# Side-chain replacements in a minibinder against a DUF86 domain-containing protein

Target, a DUF86 domain-containing protein (possibly a single domain of it): MRDNKLYLKDILDAMSAIERFVEGVDFENFKNNDEKSSAVIKKFEIIGEAAKNIPEDIRQMYPDVPWKEMSMFRDKLVHFYFGMKYEIIWATIKDVIPQLKPVIRKILDDLEAGK

Starting minibinder, 71 residues: DDDDDEDIASILQYAIRILAAAARVGGGGDSKRARRAIRRFLKIVDELIEEDPNEEFRELREELEKLLKEV

Predicted complex (target, then binder):
């Protein structure tokens, strides 16, 4: 399928957008800015949906990447009532996204090299 | 409200699993960042236990402490 790279690009673009949305923003401003927090949540929805659609052959080539957990995180996030929600999202932005993004970039780069 | 606690514990567990997997795949050089992330999640869980001491949060706390020692 020619579009197997599209979902990886969607994930990377969404991660980059999250980083831009919170650039120079502290947690209090994130939590109290409904427009910004909603935009970040929407990007996590995009990440999770794209991860759900990653073709099985890609998943088998990169079985250590947490494809399923990315989609399950999104599923819980969209139905989750407010409480510790913003703390969890913020920790994910600050501590998880920077570690996961380079992994996804490398996979896309490998696929674009024609291998 | 017990369903809400299970949902909170589940989303925390998924976030931690993503973190652990990403750190392992991306290389061992990020163990300081991974430990900092796990401690941030532990602080969240400790606040939840303080507000509503339940077994789901205590079990999650134990898993996070174990993960912290492994990373």
């Amino acid at each position: 399928m020619r579009d197997n790279k599209l979902y990886l690009k969607d994930i990377l673009d969404a991660m980059s957008a999250i980083e831009r949305f919170v650039e120079g923003v502290d947690f209090e401003n994130f939590k109290n800015n409904d427009e910004k927090s909603s935009a970040v949540i929407k990007k996590f929805e995009i990440i999770g949906e794209a991860a759900k659609n990653i073709p099985e052959d890609i998943r088998q080539m990169y079985p250590d990447v947490p494809w399923k957990e990315m989609s399950m995180f999104r599923d819980k996030l969209v139905h989750f009532y407010f409480g510790m929600k913003y703390e969890i999202i913020w920790a994910t932005i600050k501590d998880v996204i920077p570690q996961l993004k380079p992994v996804i970039r490398k996979i896309l780069d490998d696929l674009e090299a024609g291998k | 409200d017990d369903d809400d606690d299970e949902d909170i514990a589940s989303i925390l567990q998924y976030a931690i699993r993503i973190l652990a997997a990403a750190a392992r795949v991306g290389g061992g050089g990020d163990s300081k960042r991974a430990r900092r992330a796990i401690r941030r999640f532990l602080k969240i869980v400790d606040e939840l236990i303080e507000e509503d001491p339940n077994e789901e949060f205590r079990e999650l706390r134990e898993e996070l402490e174990k993960l912290l020692k492994e990373v």

The site was a largely helical surface, where nonpolar target residues such as Phe73, Ile88 and Val96 lay among polar ones such as Lys76, Asp95 and Gln99. The binder met it with helices 1 and 2. Below, residues numbered up to 48 are the binder's, and those from 62 onward are the target's.

Each round altered the incumbent, the best design up to that point. All structures and binding effects were computed, not measured, and may be mistaken.

Round 1. With valine in place of Phe41, the binder's predicted hold on the target loosened greatly. The phenylalanine, on helix 2, had rested against target Ala91, whereas the variant could not be placed reliably on the target. The large ring may have filled space or supported the helices in a way valine could not.

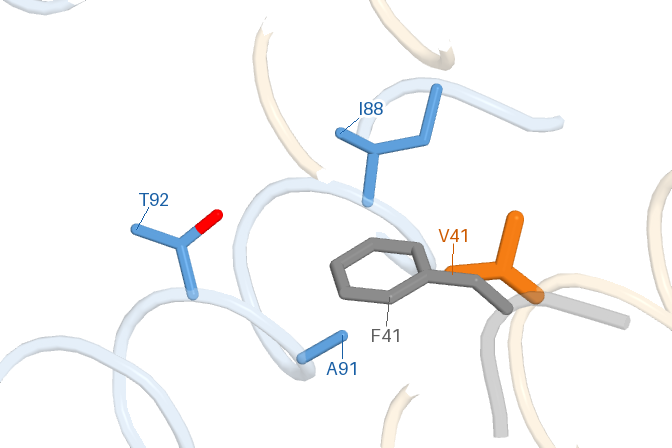
Valine (orange) in place of binder Phe41 (gray), with target Ile88, Ala91 and Thr92 (blue). Each close-up shows one of several predicted models, with close polar atoms joined by dashes; the text follows the consensus of the predictions, so the two can differ.

Round 2. For glutamate in place of Asp4, the predicted outcome was essentially no change in affinity. The aspartate, early in helix 1, had no stable partner. Glutamate reached target Phe82 and hydrogen-bonded to the Gly83 backbone, to no evident benefit, and the starting design remained the incumbent.

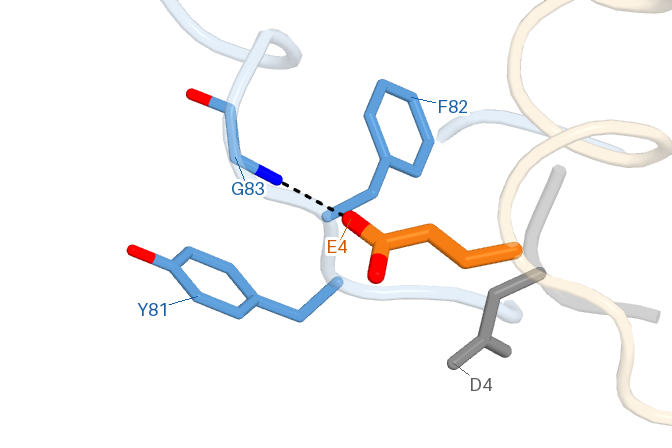
Glutamate in place of Asp4, with target Tyr81, Phe82 and Gly83.

Round 3. The computed verdict on arginine in place of Gly26 was improved binding. Glycine, at the far end of helix 1, had only grazed target Val103. Arginine lay against Val103 and Gln99 and hydrogen-bonded to the latter, suggesting that a long polar side chain could use surface beyond glycine's reach. This design became the incumbent.

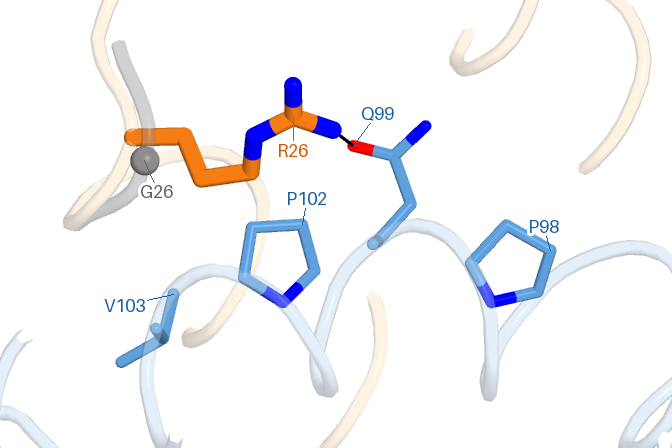
Arginine in place of Gly26, with target Gln99 and Val103.

Round 4. With tryptophan in place of Val25, glutamine in place of Arg33 and glutamate in place of Ala37, the modelled complex seemed far more loosely bound. The original residues had touched target Asp64 and Val103, Pro98, and Asp95, respectively, but the variant had no dependable binding position. Tryptophan's bulk or repulsion between glutamate and Asp95 could have been responsible, though neither was tested alone.

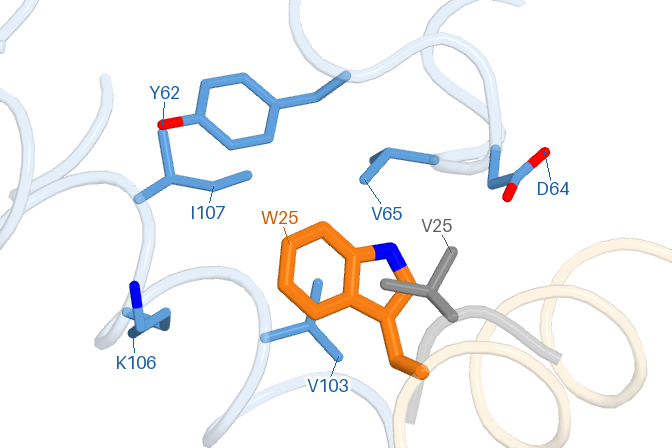
Tryptophan in place of Val25, with target Asp64, Val65 and Val103.

Round 5. With arginine in place of Ile8, glycine in place of Ser10 and methionine in place of Tyr14, the predicted hold loosened. Position 8 shifted from target Phe82 to Met84 and Ile88. Gly10 scarcely reached target Lys76, Met14 lost it, and the salt bridge to it from binder Asp7 disappeared. Weaker engagement of this lysine was a plausible shared cause.

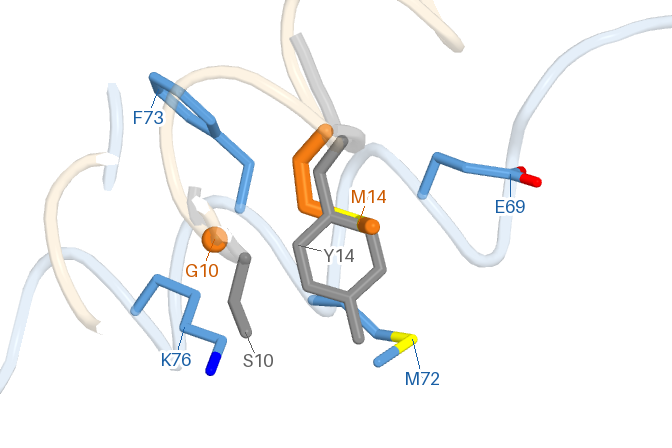
Methionine in place of Tyr14 and glycine in place of Ser10, with target Glu69, Met72, Phe73 and Lys76.

Round 6. For glutamine in place of Arg26 and glycine in place of both Arg33 and Ala37, the predicted outcome was a large gain of affinity. Gln26 kept a hydrogen bond to target Gln99, also bonded to its backbone, and touched Pro102 instead of Val103. The glycines gave up close packing on target Pro98 and Asp95, while binder Asp30 gained a hydrogen bond to Gln99 and Leu19 met Val96. Trimming helix 2 may have let its neighbours settle closer, but no single replacement could be credited. All three were carried forward.

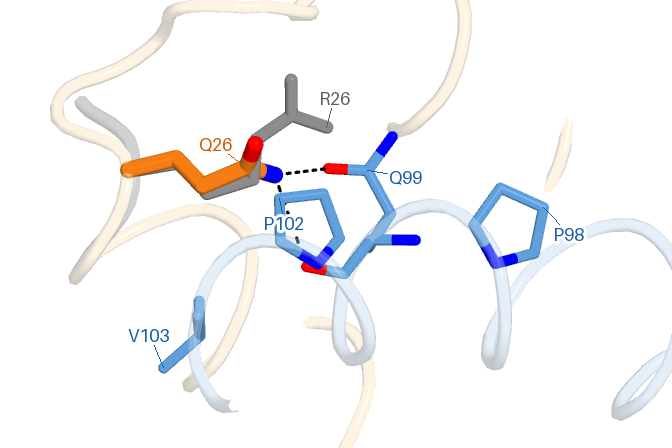
Glutamine in place of Arg26, with target Gln99, Pro102 and Val103.

Round 7. The computed verdict on tryptophan in place of Ala15, valine in place of Ala22 and asparagine in place of Gln26 was sharply reduced binding. Trp15 reached beyond target Phe73 to Leu77, Ile88 and Thr92, Val22 kept alanine's partners, and the shorter Asn26 lost the bond to the Gln99 backbone. Despite new polar contacts with target Glu69, binder Asp7 and Ser10 lost their links to Lys76, and Ile11 left Phe73. Added bulk may have displaced helix 1.

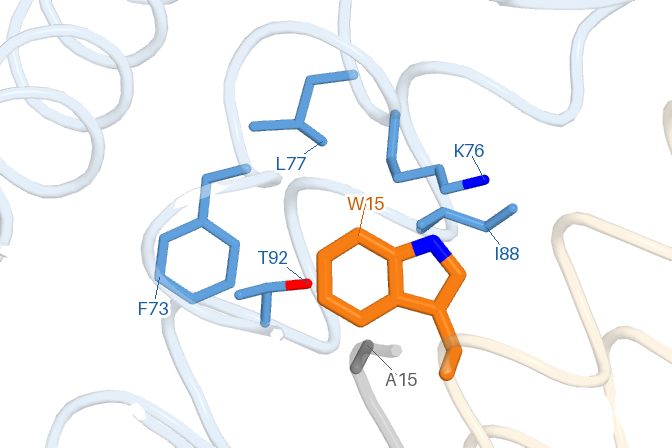
Tryptophan in place of Ala15, with target Phe73, Leu77, Ile88 and Thr92.

Round 8. With methionine in place of Ile18 and glutamate in place of Asp30, the modelled complex seemed about as tightly bound. Methionine occupied the same largely nonpolar patch, exchanging target Leu100 for Phe73, while Glu30 lost the loop's hydrogen bonds to Gln99. The effects were either small or offsetting, and neither replacement was kept.

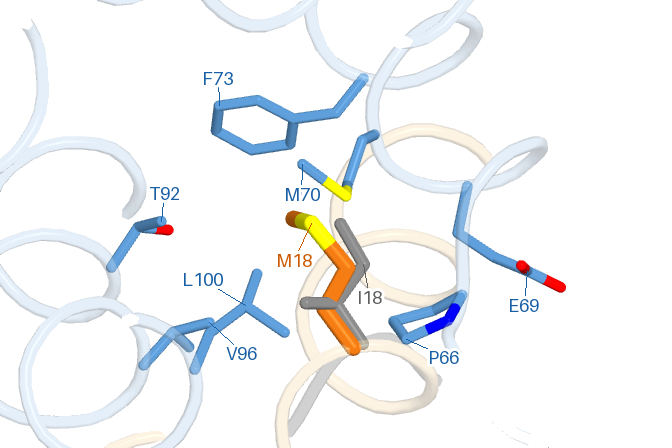
Methionine in place of Ile18, with target Met70, Phe73, Val96 and Leu100.

Round 9. With methionine in place of Asp4, the predicted hold was essentially unchanged. Aspartate had brushed target Tyr81, and methionine lay against Phe82. As in round 2, extra contact here appeared to matter little, and the incumbent stayed.

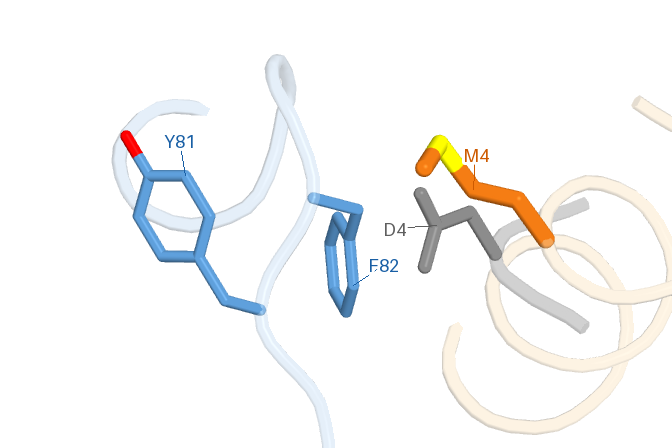
Methionine in place of Asp4, with target Tyr81 and Phe82.

Round 10. For asparagine in place of Ile18, the predicted outcome was a large loss of affinity. Isoleucine had nestled among target Pro66, Glu69, Met70, Val96 and Leu100. Asparagine hydrogen-bonded to the backbone of Glu69 and Met70 but surrendered most of that packing, and binder Gln26 also lost contacts. The new bonds apparently could not repay the cost of putting an amide in a hydrophobic patch.

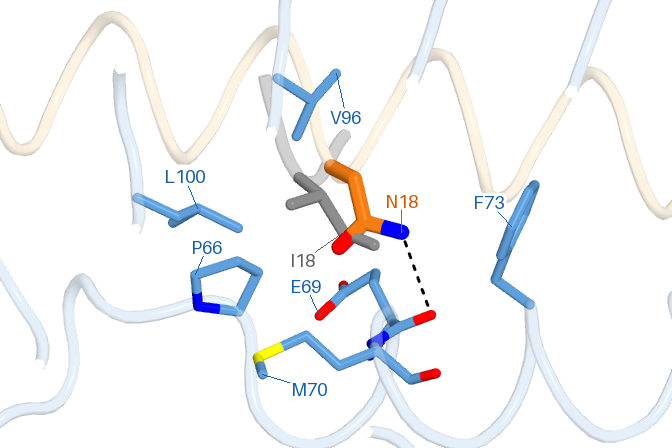
Asparagine in place of Ile18, with target Pro66, Glu69, Met70 and Val96.

Round 11. The computed verdict on leucine in place of Ile11 and threonine in place of Arg40 was improved binding. Leucine retained target Phe73, Lys76, Leu77 and Ile88 and added Phe80, perhaps because its different branching fitted better. Threonine stayed against target Ala91 and exchanged arginine's salt bridge with Asp95 for a hydrogen bond, while binder Tyr14 lost contact with Glu69. Both replacements entered the incumbent, their separate contributions unknown.

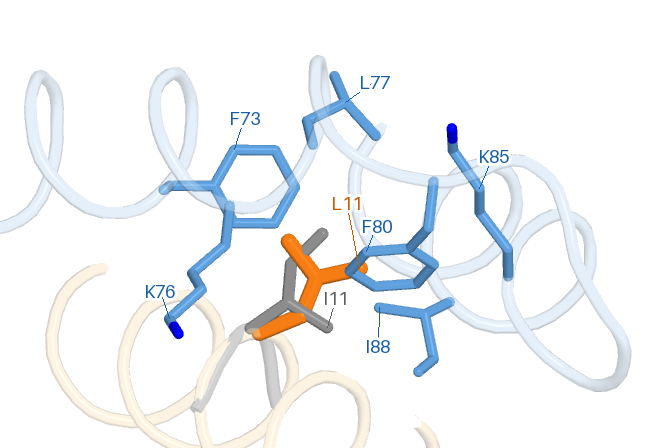
Leucine in place of Ile11, with target Phe73, Leu77, Phe80 and Ile88.

Round 12. With glutamine in place of Leu19, the modelled complex seemed much more loosely bound. Leucine had touched target Val96 and Gln99, and glutamine kept only Val96. Binder Ile18 shifted from Leu100 to Phe73, and Gln26 lost its hydrogen bonds to Gln99. A nonpolar residue here probably helped to seat this end of helix 1.

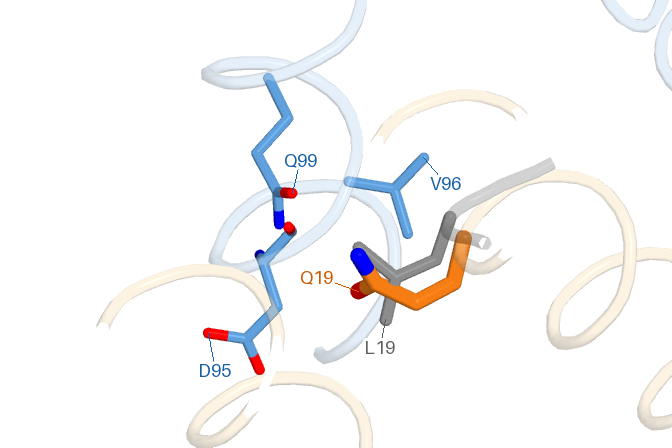
Glutamine in place of Leu19, with target Asp95, Val96 and Gln99.

Round 13. With phenylalanine in place of Leu11, leucine in place of Ala21 and isoleucine in place of Glu47, the predicted hold loosened greatly. Phe11 gained target Thr92 but left Lys76, Leu77 and Phe80. Leu21 moved from Pro66 to Asp64 and Val65, and Ile47 closed on Met84. Contacts also changed elsewhere along helix 1, consistent with larger side chains disturbing its fit, although the cause was not isolated.

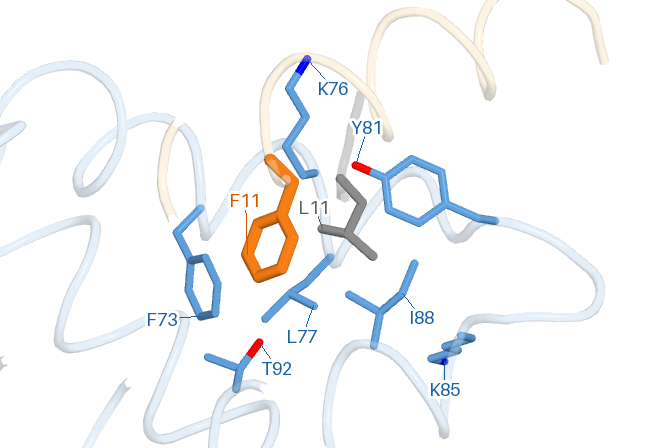
Phenylalanine in place of Leu11, with target Phe73, Leu77, Ile88 and Thr92.

Round 14. For methionine in place of Ile18, arginine in place of Gln26 and valine in place of Ile44, the predicted outcome was no appreciable change in affinity. Met18 again traded target Leu100 for Phe73. Arg26 lost the bond to the Gln99 backbone but added packing around Pro102 and Val103, and Val44 largely withdrew from Met84, Glu87 and Ile88. Gains and losses may have balanced, and the incumbent was retained.

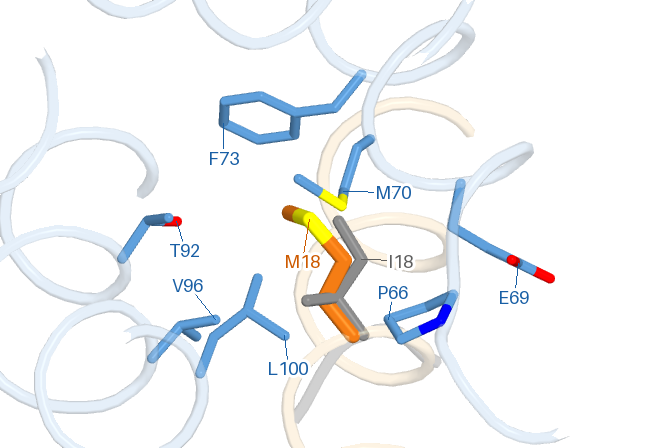
Methionine in place of Ile18, with target Pro66, Met70, Phe73 and Val96.

Round 15. The computed verdict on alanine in place of Leu12, leucine in place of Val25 and serine in place of Thr40 was roughly unchanged binding. Ala12 still met target Ile88, Leu25 added Val65, and Ser40 left Ala91 but kept the hydrogen bond to Asp95. Binder Arg36 lost its salt bridge, and Asp30 its backbone hydrogen bond. The set, perhaps tolerated because each position kept its chemical character, was not adopted.

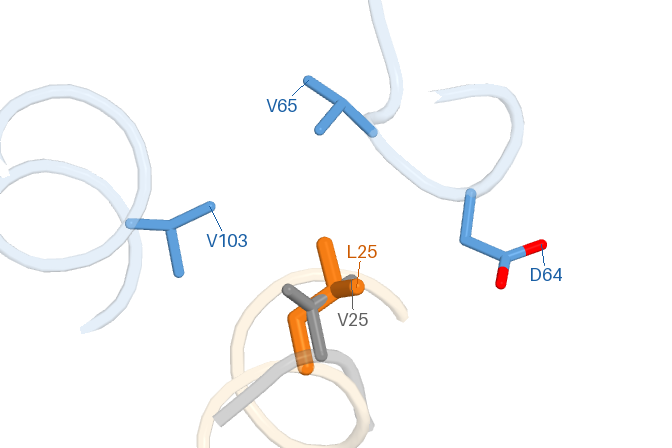
Leucine in place of Val25, with target Asp64, Val65 and Val103.

Round 16. With methionine in place of both Ile18 and Ile44 and arginine in place of Ala22, the modelled complex seemed more loosely bound. The methionines preserved the isoleucines' contacts. Alanine had sat against target Gln99 and Leu100, whereas arginine lay on Pro102 and Val103, and binder Gln26 lost its bonds to Gln99. Crowding by arginine was plausible but was not tested separately.

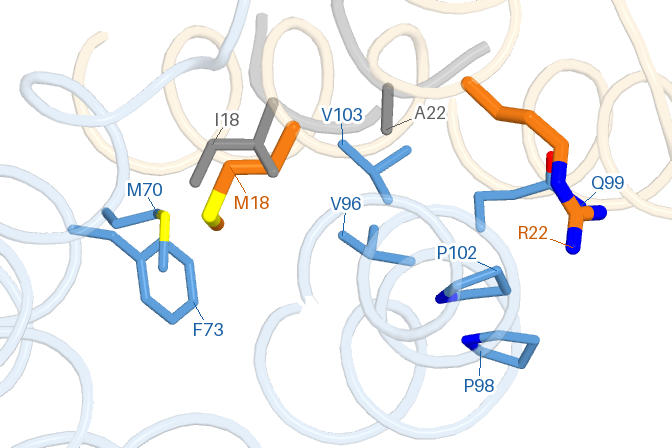
Methionine in place of Ile18 and arginine in place of Ala22, with target Phe73, Gln99, Pro102 and Val103.

Round 17. With glutamate in place of Arg36, the predicted hold loosened. Arginine, on helix 2, had formed a salt bridge with target Asp95, while glutamate found no lasting partner. Reversing the charge presumably removed an attraction and may have added repulsion.

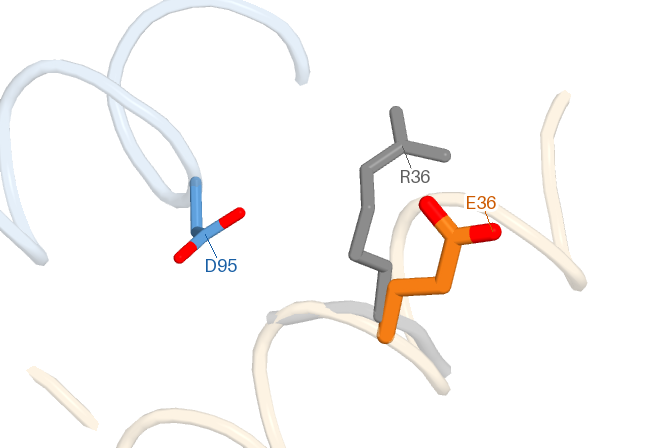
Glutamate in place of Arg36, with target Asp95.

Round 18. For lysine in place of Ala15 and glutamine in place of Leu19, the predicted outcome was a large loss of affinity. Alanine had faced target Phe73, and leucine Val96 and Gln99, but no reliable complex emerged for the variant. Gln19 alone had been very damaging in round 12, so any further penalty from a charge beside Phe73 remained uncertain.

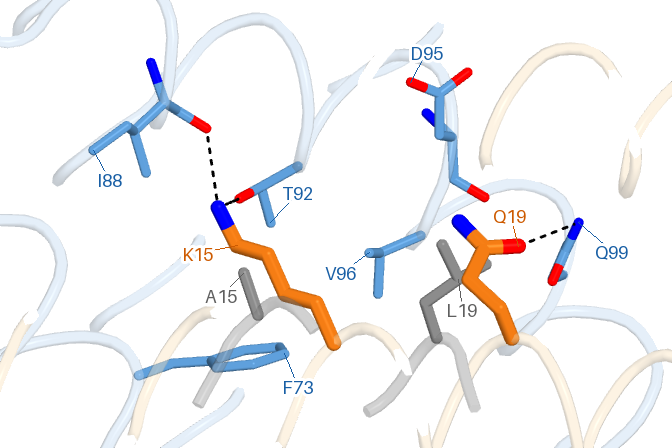
Lysine in place of Ala15 and glutamine in place of Leu19, with target Phe73, Val96 and Gln99.

The best design overall came from round 11 and differed from the start by Leu11, Gln26, Gly33, Gly37 and Thr40. It was predicted to bind far better than the starting design, through a confidently modelled interface.

Final sequence: DDDDDEDIASLLQYAIRILAAAARVQGGGDSKGARRGIRTFLKIVDELIEEDPNEEFRELREELEKLLKEV

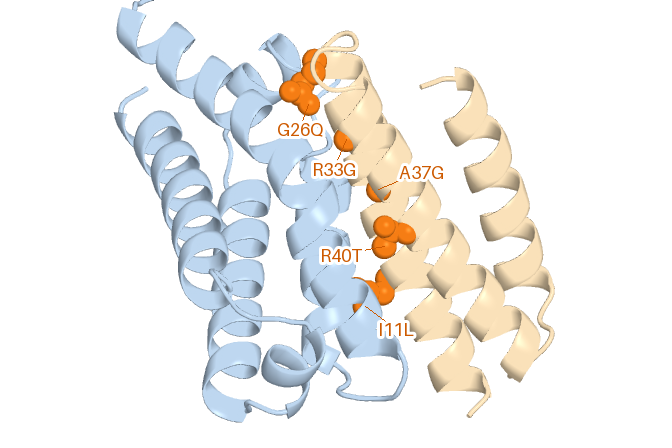
The final complex, with the target pale blue, the binder pale orange and the side chains that differ from the start as orange spheres.

Against this target, the predictions favored a closely fitted nonpolar face on helix 1: leucine at binder position 11 against target Phe73, Leu77 and Phe80, isoleucine or methionine at 18 against Met70 and Val96, and leucine at 19 against Val96. Phenylalanine at 41 supported this face from helix 2. Around that core, they favored glutamine or arginine at 26 to hydrogen-bond with target Gln99, and arginine at 36 to pair with Asp95. On evidence from combined replacements only, they also favored alanine at 15, 21 and 22, glycine at 33 and 37, a small hydroxyl side chain at 40, and keeping Ser10 and Tyr14 against target Lys76. Position 4 made little difference.

The predictions disfavored polar amides at 18 and 19, shrinking Phe41 to valine, negative charge facing target Asp95 and, less certainly, bulky side chains at 11, 15, 22 and 25.